A glutamate on one helix of the target, a RidA family protein from Rhodobacterales, stood out in this site: a loop of the starting 77-residue minibinder wrapped around it, both packing and hydrogen bonding there. All structures and binding effects described here were computed, and none was measured in a laboratory.

Target sequence: MSPAICSGTHLFLTGITGSGPDGAMSADPVAQFRAVFEKAAGVLDAAGLTLDALVEMTSYHIGLRDHFEAFDTLRREVLSEPYPAWTAVEVAGLRRPGAVVEVRFIAQTERAL

Starting binder sequence: DDDADYVIDIRHKGKNYRIYVNEVSGAPDSPYNYIPYEVVIKDENGNVIYKRKILAKRSKLLRVLQIVIDRVKRALD

The two are predicted to dock like this:
Amino acid sequence: MSPAICSGTHLFLTGITGSGPDGAMSADPVAQFRAVFEKAAGVLDAAGLTLDALVEMTSYHIGLRDHFEAFDTLRREVLSEPYPAWTAVEVAGLRRPGAVVEVRFIAQTERAL
Amino acid sequence: DDDADYVIDIRHKGKNYRIYVNEVSGAPDSPYNYIPYEVVIKDENGNVIYKRKILAKRSKLLRVLQIVIDRVKRALD
């Protein structure tokens, strides 16, 4: 499966869940949130980009009301202004067992300063 | 004052730039051992021309910084 598809000046990342290096899904939601951004950084690095290239993100949550503040805090810790355009939604389920978050990112390959 | 964790000087098209890199204090649990860094680039007059965060493994920081530097150089062309 392709981790990302380039179209024009944009890179579309496949949805990212918070599984760790052993493939396990942590019971700690914050660990899953951190893993999402770290995996995204890895995909972007392979494409010659960094997280500062992100322009849009859509996050799909289980337990959004309980965990939103923690996710938003981490988002602000690892990203910087101007932040990607962001939509966060509660979903009935995610395909990966134990997942509480999945994020779809879009990056721009030719970003102005 | 060069009180950043790392300071890198670069030259591009006859002008000097200074890059300040600081580890951002934050959550301790990093599943893939990535560290958030704040990268600030100033021109010769001290103007901030770039200020963004990156997420990189410590052992790969210089390579990821080169990605940033190359993108900034292209934007200055």

That glutamate was Glu38, met by the binder's Ser30, Tyr32 and Tyr34. The binder's fourth strand ran past the target's Asp52 and residues 76–81, and its helix lay against the target's 48–50 loop and terminal Leu113. Every substitution below was made in the binder, starting from the running best.

## Round 1: Positions 52, 68 and 72

The substitutions were Arg52→Met, Val68→Leu and Val72→Ala. Arg52 had hydrogen bonded to the backbone of the target's Asp52 and Glu81, Val68 had grazed its Thr50, and Val72 had packed on its Leu113.

The variant ranked far lower, with no reliable docked arrangement. Methionine lacks arginine's charge and side-chain hydrogen-bond donors, which may have mattered, but no substitution was isolated.

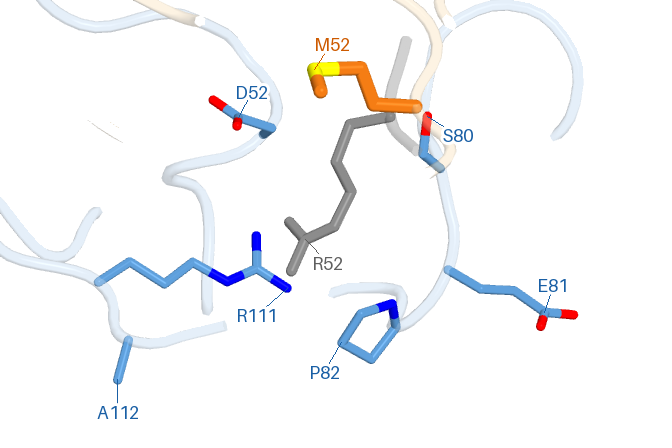
Arg52→Met near the target's Asp52 and Glu81, with the old side chain gray, the new one orange and target residues blue. Throughout, dashed lines are the polar contacts of just the one model drawn; a bond that most other predictions lack is treated as absent in the text.

## Round 2: Position 34

Tyr34→Trp enlarged a loop residue that packed on the target's Glu38 and Ala41 and made a backbone hydrogen bond to its Arg34.

This was predicted to impair binding. Tryptophan reached further, to the target's Gly42 and Asp45, while the hydrogen bond disappeared. The larger ring probably fitted this helix face less well despite touching more of it.

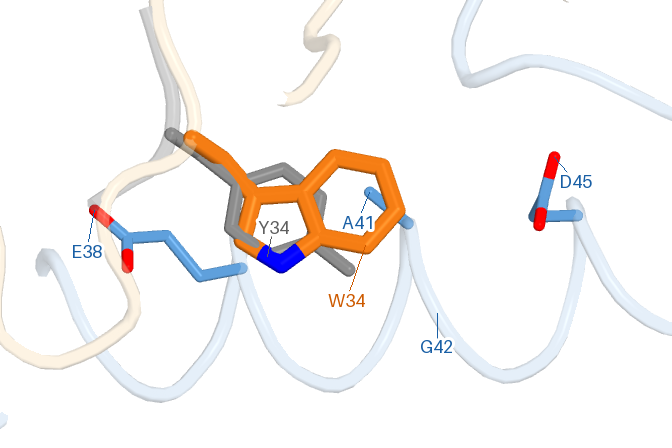
Tyr34→Trp beside the target's Glu38, Ala41, Gly42 and Asp45.

## Round 3: Positions 31, 35 and 52

Pro31→Lys, Ile35→Trp and Arg52→Tyr came together. Pro31 had rested on the target's Arg34 and Ala35, Ile35 had brushed that arginine, and Arg52 had bonded to the target's backbone.

The predicted effect was strongly negative, and the binder could not be placed with confidence. Losing proline's rigidity or arginine's polar tip could each have contributed.

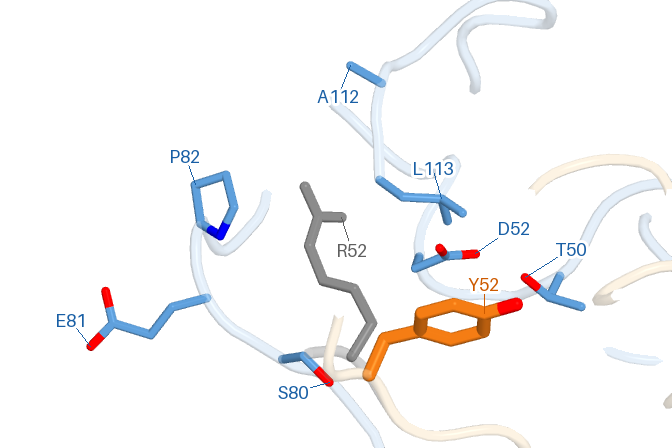
Arg52→Tyr near the target's Asp52, Glu81 and Leu113.

## Round 4: Positions 29, 50 and 54

This round combined Asp29→Arg, Tyr50→Trp and Ile54→Val. Asp29 had skimmed the target's Arg34, Tyr50 had hydrogen bonded to its Asp52 and packed on its Leu113, and Ile54 had packed on its Thr50.

The ranking hardly moved, so the starting design remained the running best. Arg29 and Val54 kept their predecessors' contacts, and Trp50 packed on both of tyrosine's partners without the hydrogen bond, suggesting that bond was dispensable.

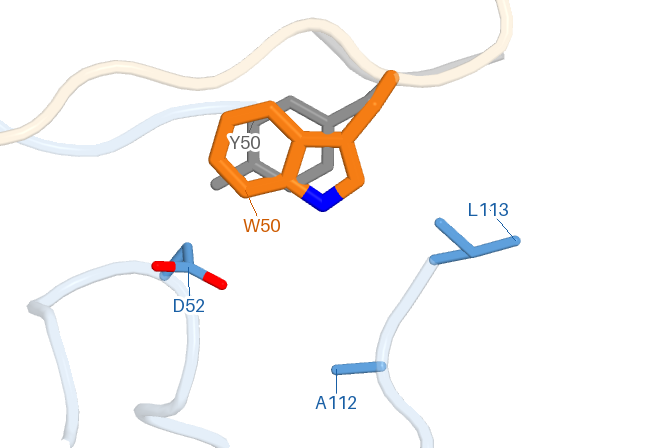
Tyr50→Trp beside the target's Asp52 and Leu113.

## Round 5: Positions 25, 52 and 64

Ser25→Val, Arg52→Gln and Val64→Met altered the backbone-binding arginine and two marginal contacts: Ser25 near the target's Glu77, and Val64 near its Asp45 and Thr50.

The set was predicted to destabilize the complex. Val25 made no lasting contact, and Met64 packed on the target's Asp45 and Thr50. Gln52 kept the backbone bond to the target's Glu81 but not to its Asp52. A neutral side chain may suit those acidic surroundings poorly, though methionine's bulk was another possible cause.

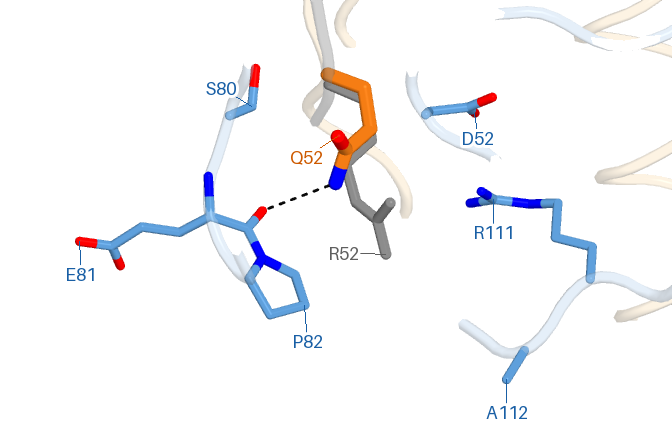
Arg52→Gln near the target's Asp52 and Glu81.

## Round 6: Positions 31, 34 and 50

Pro31→Tyr, Tyr34→Gln and Tyr50→His replaced residues that packed, respectively, on the target's Arg34 and Ala35, its Glu38 and Ala41, and its Leu113.

This design ranked far lower and yielded no trustworthy binding geometry. Changing two of the loop's packing residues at once may have unseated it.

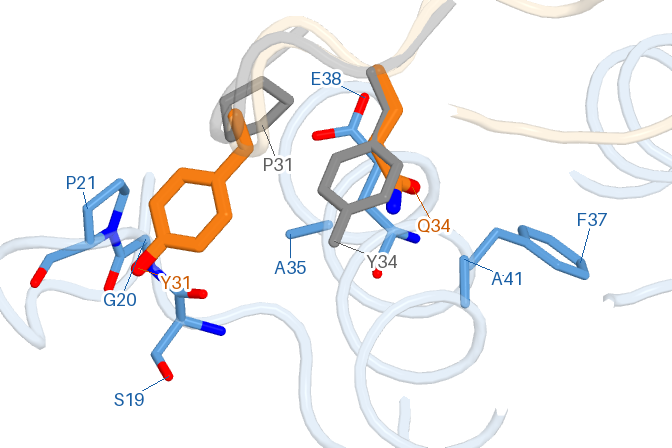
Pro31→Tyr and Tyr34→Gln near the target's Ala35, Glu38 and Ala41, with the variant laid onto the earlier design's pose.

## Round 7: Positions 27, 32 and 34

Ala27→Lys and Tyr32→Glu accompanied Tyr34→Trp. Ala27 had made a backbone hydrogen bond to the target's Glu77. Tyr32 had bonded to the backbone of the target's Ser19 and Gly20 and packed among its Pro21, Ala35, Glu38 and Lys39, while Tyr34 lay on its Glu38 and Ala41.

The predicted effect was negative. Trp34 still packed on the helix, but Lys27 and Glu32 made no stable contacts, and Ser30 and Pro31 lost theirs. Swapping a buried ring for a negative charge beside the target's Glu38 plausibly loosened the loop, although Trp34 was already unfavorable alone.

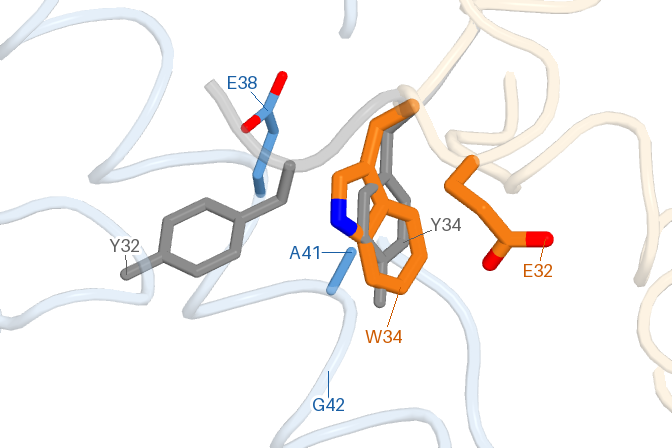
Tyr32→Glu and Tyr34→Trp near the target's Glu38, Ala41 and Gly42, with the old binder laid onto the new pose.

## Round 8: Positions 1, 13 and 36

The substitutions were Asp1→Ser, Lys13→Arg and Pro36→Thr. Of the old residues, only Pro36 had touched the target, lightly, at Arg34 and Glu77.

The variant ranked higher and became the running best, carrying all three forward. Thr36 hydrogen bonded to the target's Arg34, which proline's side chain cannot do. That may have helped, but Ser1 and Arg13, though still out of contact, could have acted through charge or folding.

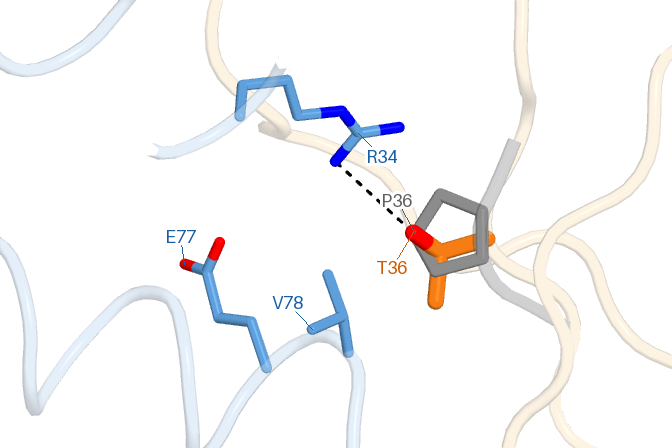
Pro36→Thr near the target's Arg34, Glu77 and Val78.

## Round 9: Position 34

Tyr34→Trp was tried alone on the new running best, where tyrosine still packed on the target's Glu38 and Ala41 and bonded through its backbone to the target's Arg34.

The substitution was predicted to impair binding severely. Tryptophan added contact with the target's Gly42 and this time kept the backbone bond, so losing that bond could not be the general explanation. Poor shape fit seemed likelier, though the contacts did not explain the size of the drop.

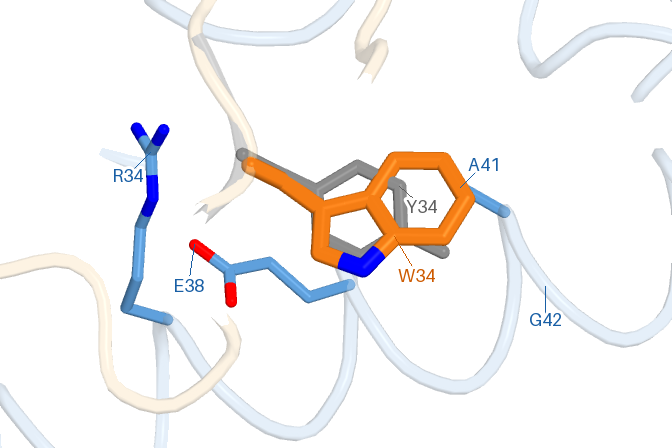
Tyr34→Trp beside the target's Arg34, Glu38, Ala41 and Gly42.

## Round 10: Positions 31, 52 and 53

Pro31→Gln came with Arg52→Thr and Lys53→Tyr. Pro31 had contacted the target's Arg34 and Ala35, Arg52 now packed on its Asp52 and Ser80, and Lys53 hydrogen bonded to the backbone of its Arg76 and Glu77.

These were predicted to destabilize the complex greatly, and no dependable pose emerged. Lysine's amine suits the exposed carbonyls at a helix end, so its loss was one plausible cause.

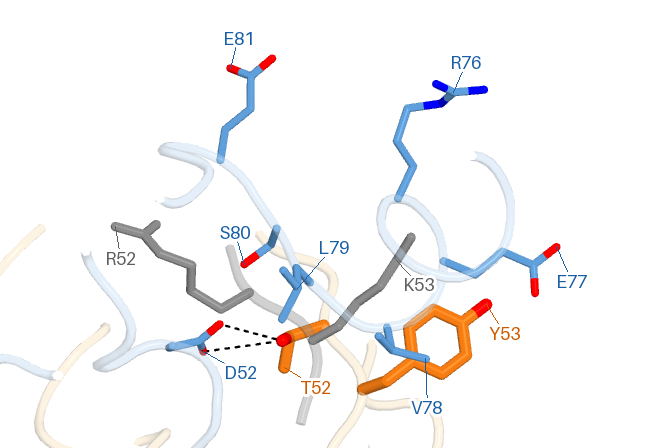
Lys53→Tyr and Arg52→Thr near the target's Asp52, Arg76, Glu77 and Ser80.

## Round 11: Positions 27, 53 and 68

Ala27→Asp, Lys53→Leu and Val68→Thr changed that same lysine and two residues in glancing contact with the target's Arg34 and Thr50, respectively.

The design ranked far lower, with its placement unresolved. Leucine's side chain cannot hydrogen bond to the target's backbone, which again pointed toward Lys53 without isolating it.

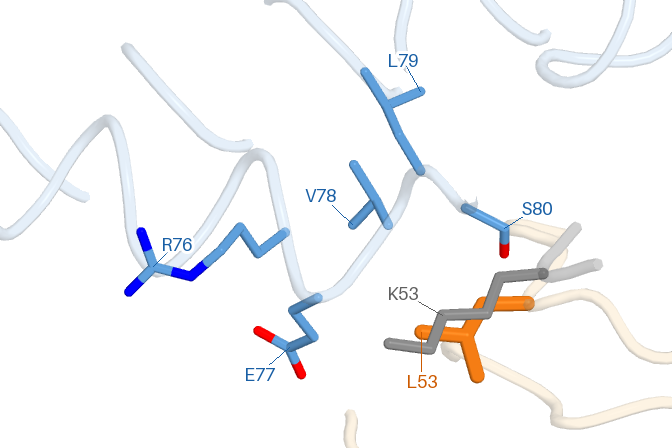
Lys53→Leu near the target's Arg76, Glu77 and Val78.

## Round 12: Positions 29, 52 and 71

This round brought Asp29→Asn, Arg52→Phe and Arg71→Glu. Asp29 had grazed the target's Arg34, and Arg52 had packed on its Asp52 and Ser80. Arg71 had formed a salt bridge with that aspartate and a hydrogen bond to the backbone of the target's Arg111.

A large negative effect was predicted, with no convincing complex. Both arginines beside the target's Asp52 were gone, and glutamate would probably repel it.

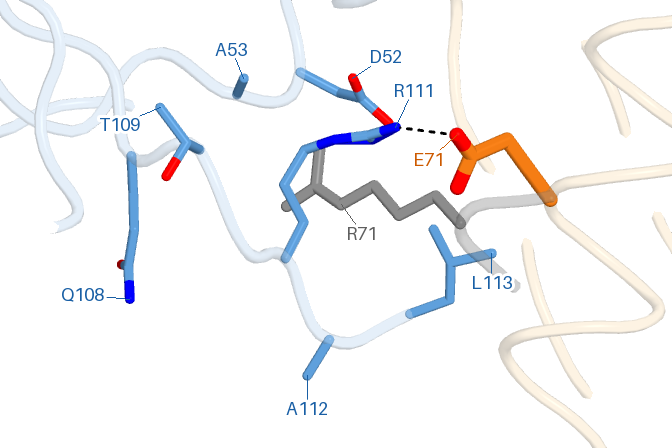
Arg71→Glu near the target's Asp52, Ala53 and Arg111.

## Round 13: Positions 50, 67 and 74

Tyr50→Trp was joined by Ile67→Phe and Arg74→Lys. Tyr50 had contacted the target's Asp52 and Leu113, Ile67 had covered its Gly48, Leu49 and Thr50, and Arg74 had no regular partner.

Predicted binding was essentially unchanged, and the running best stood. Trp50 again packed without a hydrogen bond, Phe67 shifted onto the target's Asp45 and Gly48, and Lys74 formed a salt bridge with its Glu110. Thr36 lost its hydrogen bond, so gains and losses may have cancelled.

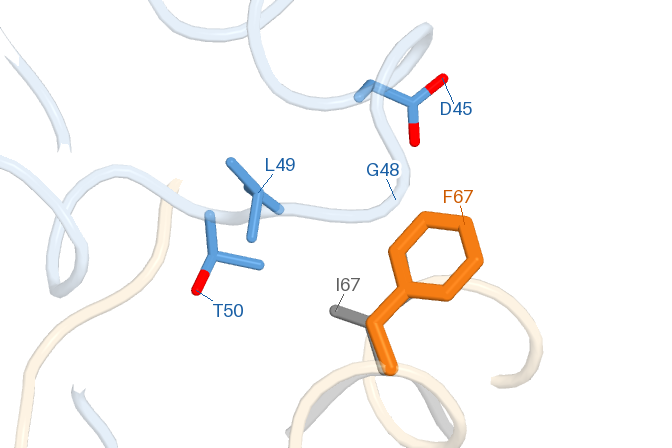
Ile67→Phe near the target's Asp45, Gly48, Leu49 and Thr50.

## Round 14: Position 52

Arg52→Lys alone replaced the side chain lying on the target's Asp52 and Ser80.

It ranked about level and was not kept. Lysine preserved that packing and hydrogen bonded to the backbone of the target's Glu81. A long, positively charged side chain therefore appeared sufficient here.

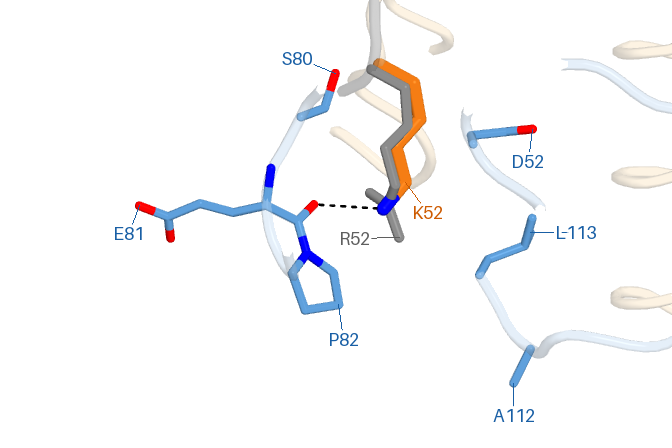
Arg52→Lys near the target's Asp52, Ser80 and Glu81.

## Round 15: Positions 33, 51 and 74

Asn33→Gln, Lys51→Thr and Arg74→Glu affected the interface's fringe. Asn33 had brushed the target's Glu38, Lys51 had brushed its Ser80 and Glu81, and Arg74 had no consistent contact.

Together they were predicted to impair binding. The contacts scarcely changed and did not explain this. A shift toward negative charge may have been unfavorable against such an acidic site.

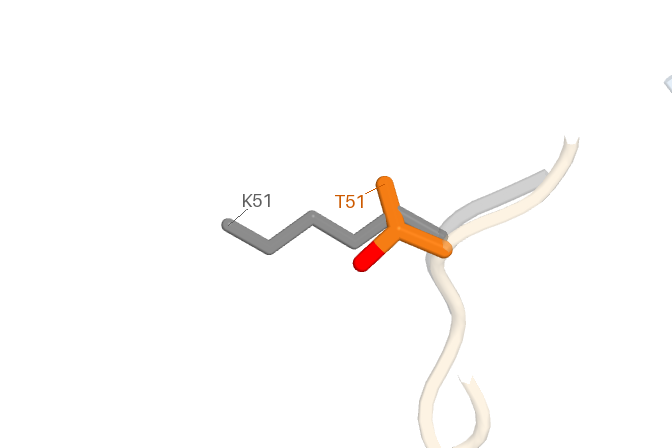
Lys51→Thr, with no target residue close enough to be drawn.

## Round 16: Position 64

Val64→Ala trimmed a helix residue that only just reached the target's Asp45 and Thr50.

This was predicted to stabilize the complex, and Ala64 entered the running best. Alanine merely grazed the target's Thr50, but Arg52 now packed on its Pro82 and Lys53 on its Leu79 and Ser80, while Thr36 lost its hydrogen bond. The smaller, helix-favoring residue perhaps let the binder settle more comfortably.

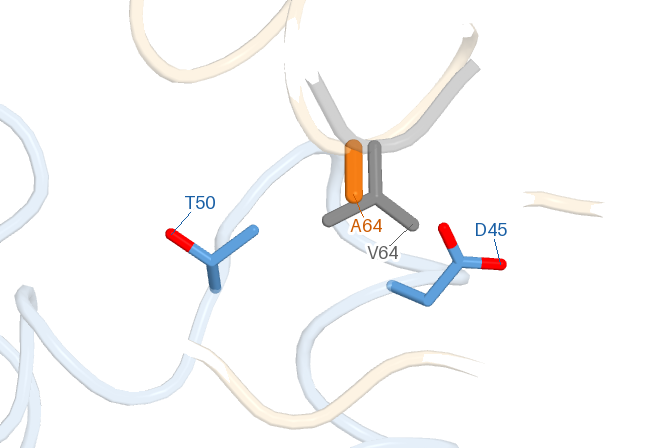
Val64→Ala near the target's Asp45 and Thr50.

## Round 17: Positions 59, 60 and 67

The substitutions were Ser59→Lys, Lys60→Asn and Ile67→His. Ser59 had no steady partner, Lys60 had formed a salt bridge with the target's Asp45, and Ile67 had packed on its 48–50 loop.

The predicted effect was positive, and all three joined the running best. Lys59 and Asn60 made no lasting contact. His67 kept isoleucine's packing and hydrogen bonded to both the side chain and backbone of the target's Asp45. A ring that could pack and bond was the likeliest source of the gain, though it was not tested alone.

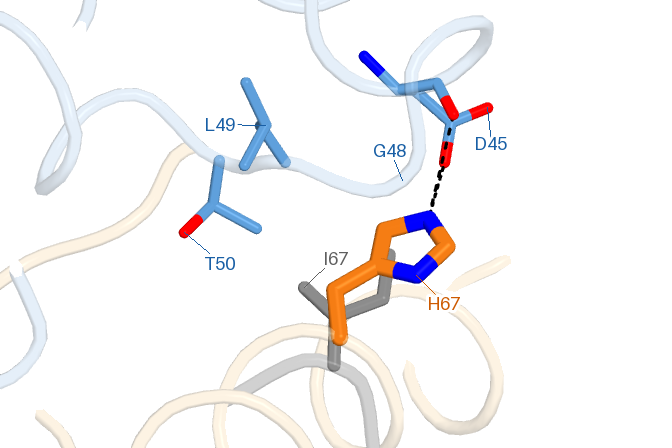
Ile67→His beside the target's Asp45, Gly48, Leu49 and Thr50.

## Round 18: Positions 3, 34 and 62

Asp3→Gly and Leu62→Met, both at positions without regular target contact, came with Tyr34→Trp at the site facing the target's Glu38 and Ala41.

The variant ranked lower. Gly3 and Met62 stayed out of contact, while Trp34 kept the backbone bond and again reached the target's Gly42. Given its earlier results alone, tryptophan was the probable cause.

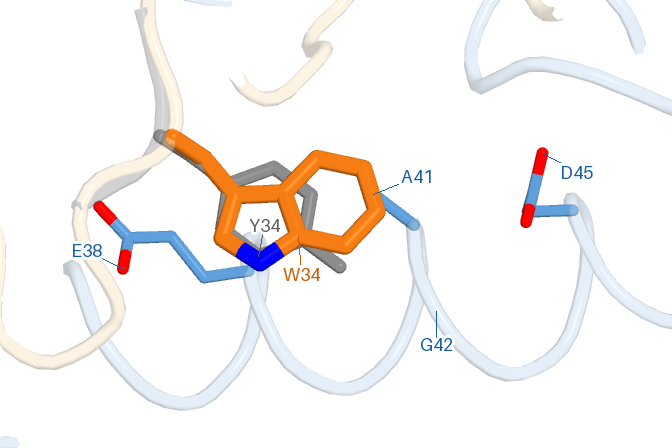
Tyr34→Trp beside the target's Glu38, Ala41, Gly42 and Asp45.

## What the target wants

The overall best design came from round 17 and ranked far higher than the start, with a confidently predicted interface. It carried Asp1→Ser, Lys13→Arg, Pro36→Thr, Ser59→Lys, Lys60→Asn, Val64→Ala and Ile67→His.

Final binder sequence: SDDADYVIDIRHRGKNYRIYVNEVSGAPDSPYNYITYEVVIKDENGNVIYKRKILAKRKNLLRALQHVIDRVKRALD

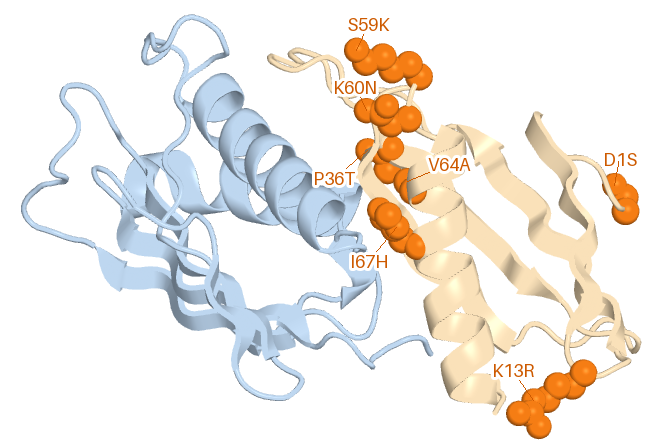
The final complex, with the target pale blue, the binder pale orange and side chains that differ from the start as orange spheres.

Around the target's Glu38, the predictions favored keeping the binder's Ser30, Pro31, Tyr32 and Tyr34, a loop combining hydrogen bonds with close packing. The evidence was clearest for tyrosine over tryptophan at 34.

On the binder's strand, they favored arginine or lysine at 52 and lysine at 53, both suited to backbone carbonyls near acidic residues. Either tyrosine or tryptophan appeared acceptable at 50, while Leu55 supplied hydrophobic packing against the target's Phe37, Leu51 and Val78.

On the binder's helix, they favored a small residue at 64 and, less certainly, histidine at 67. In the final model, the binder's Arg63, Arg71 and Arg74 paired with the target's Asp45, Asp52 and Glu110, respectively.

The predictions argued against extra bulk at binder position 34, uncharged residues at 52 or 53, and acidic residues at 32, 71 or 74, although only the first was tested in isolation.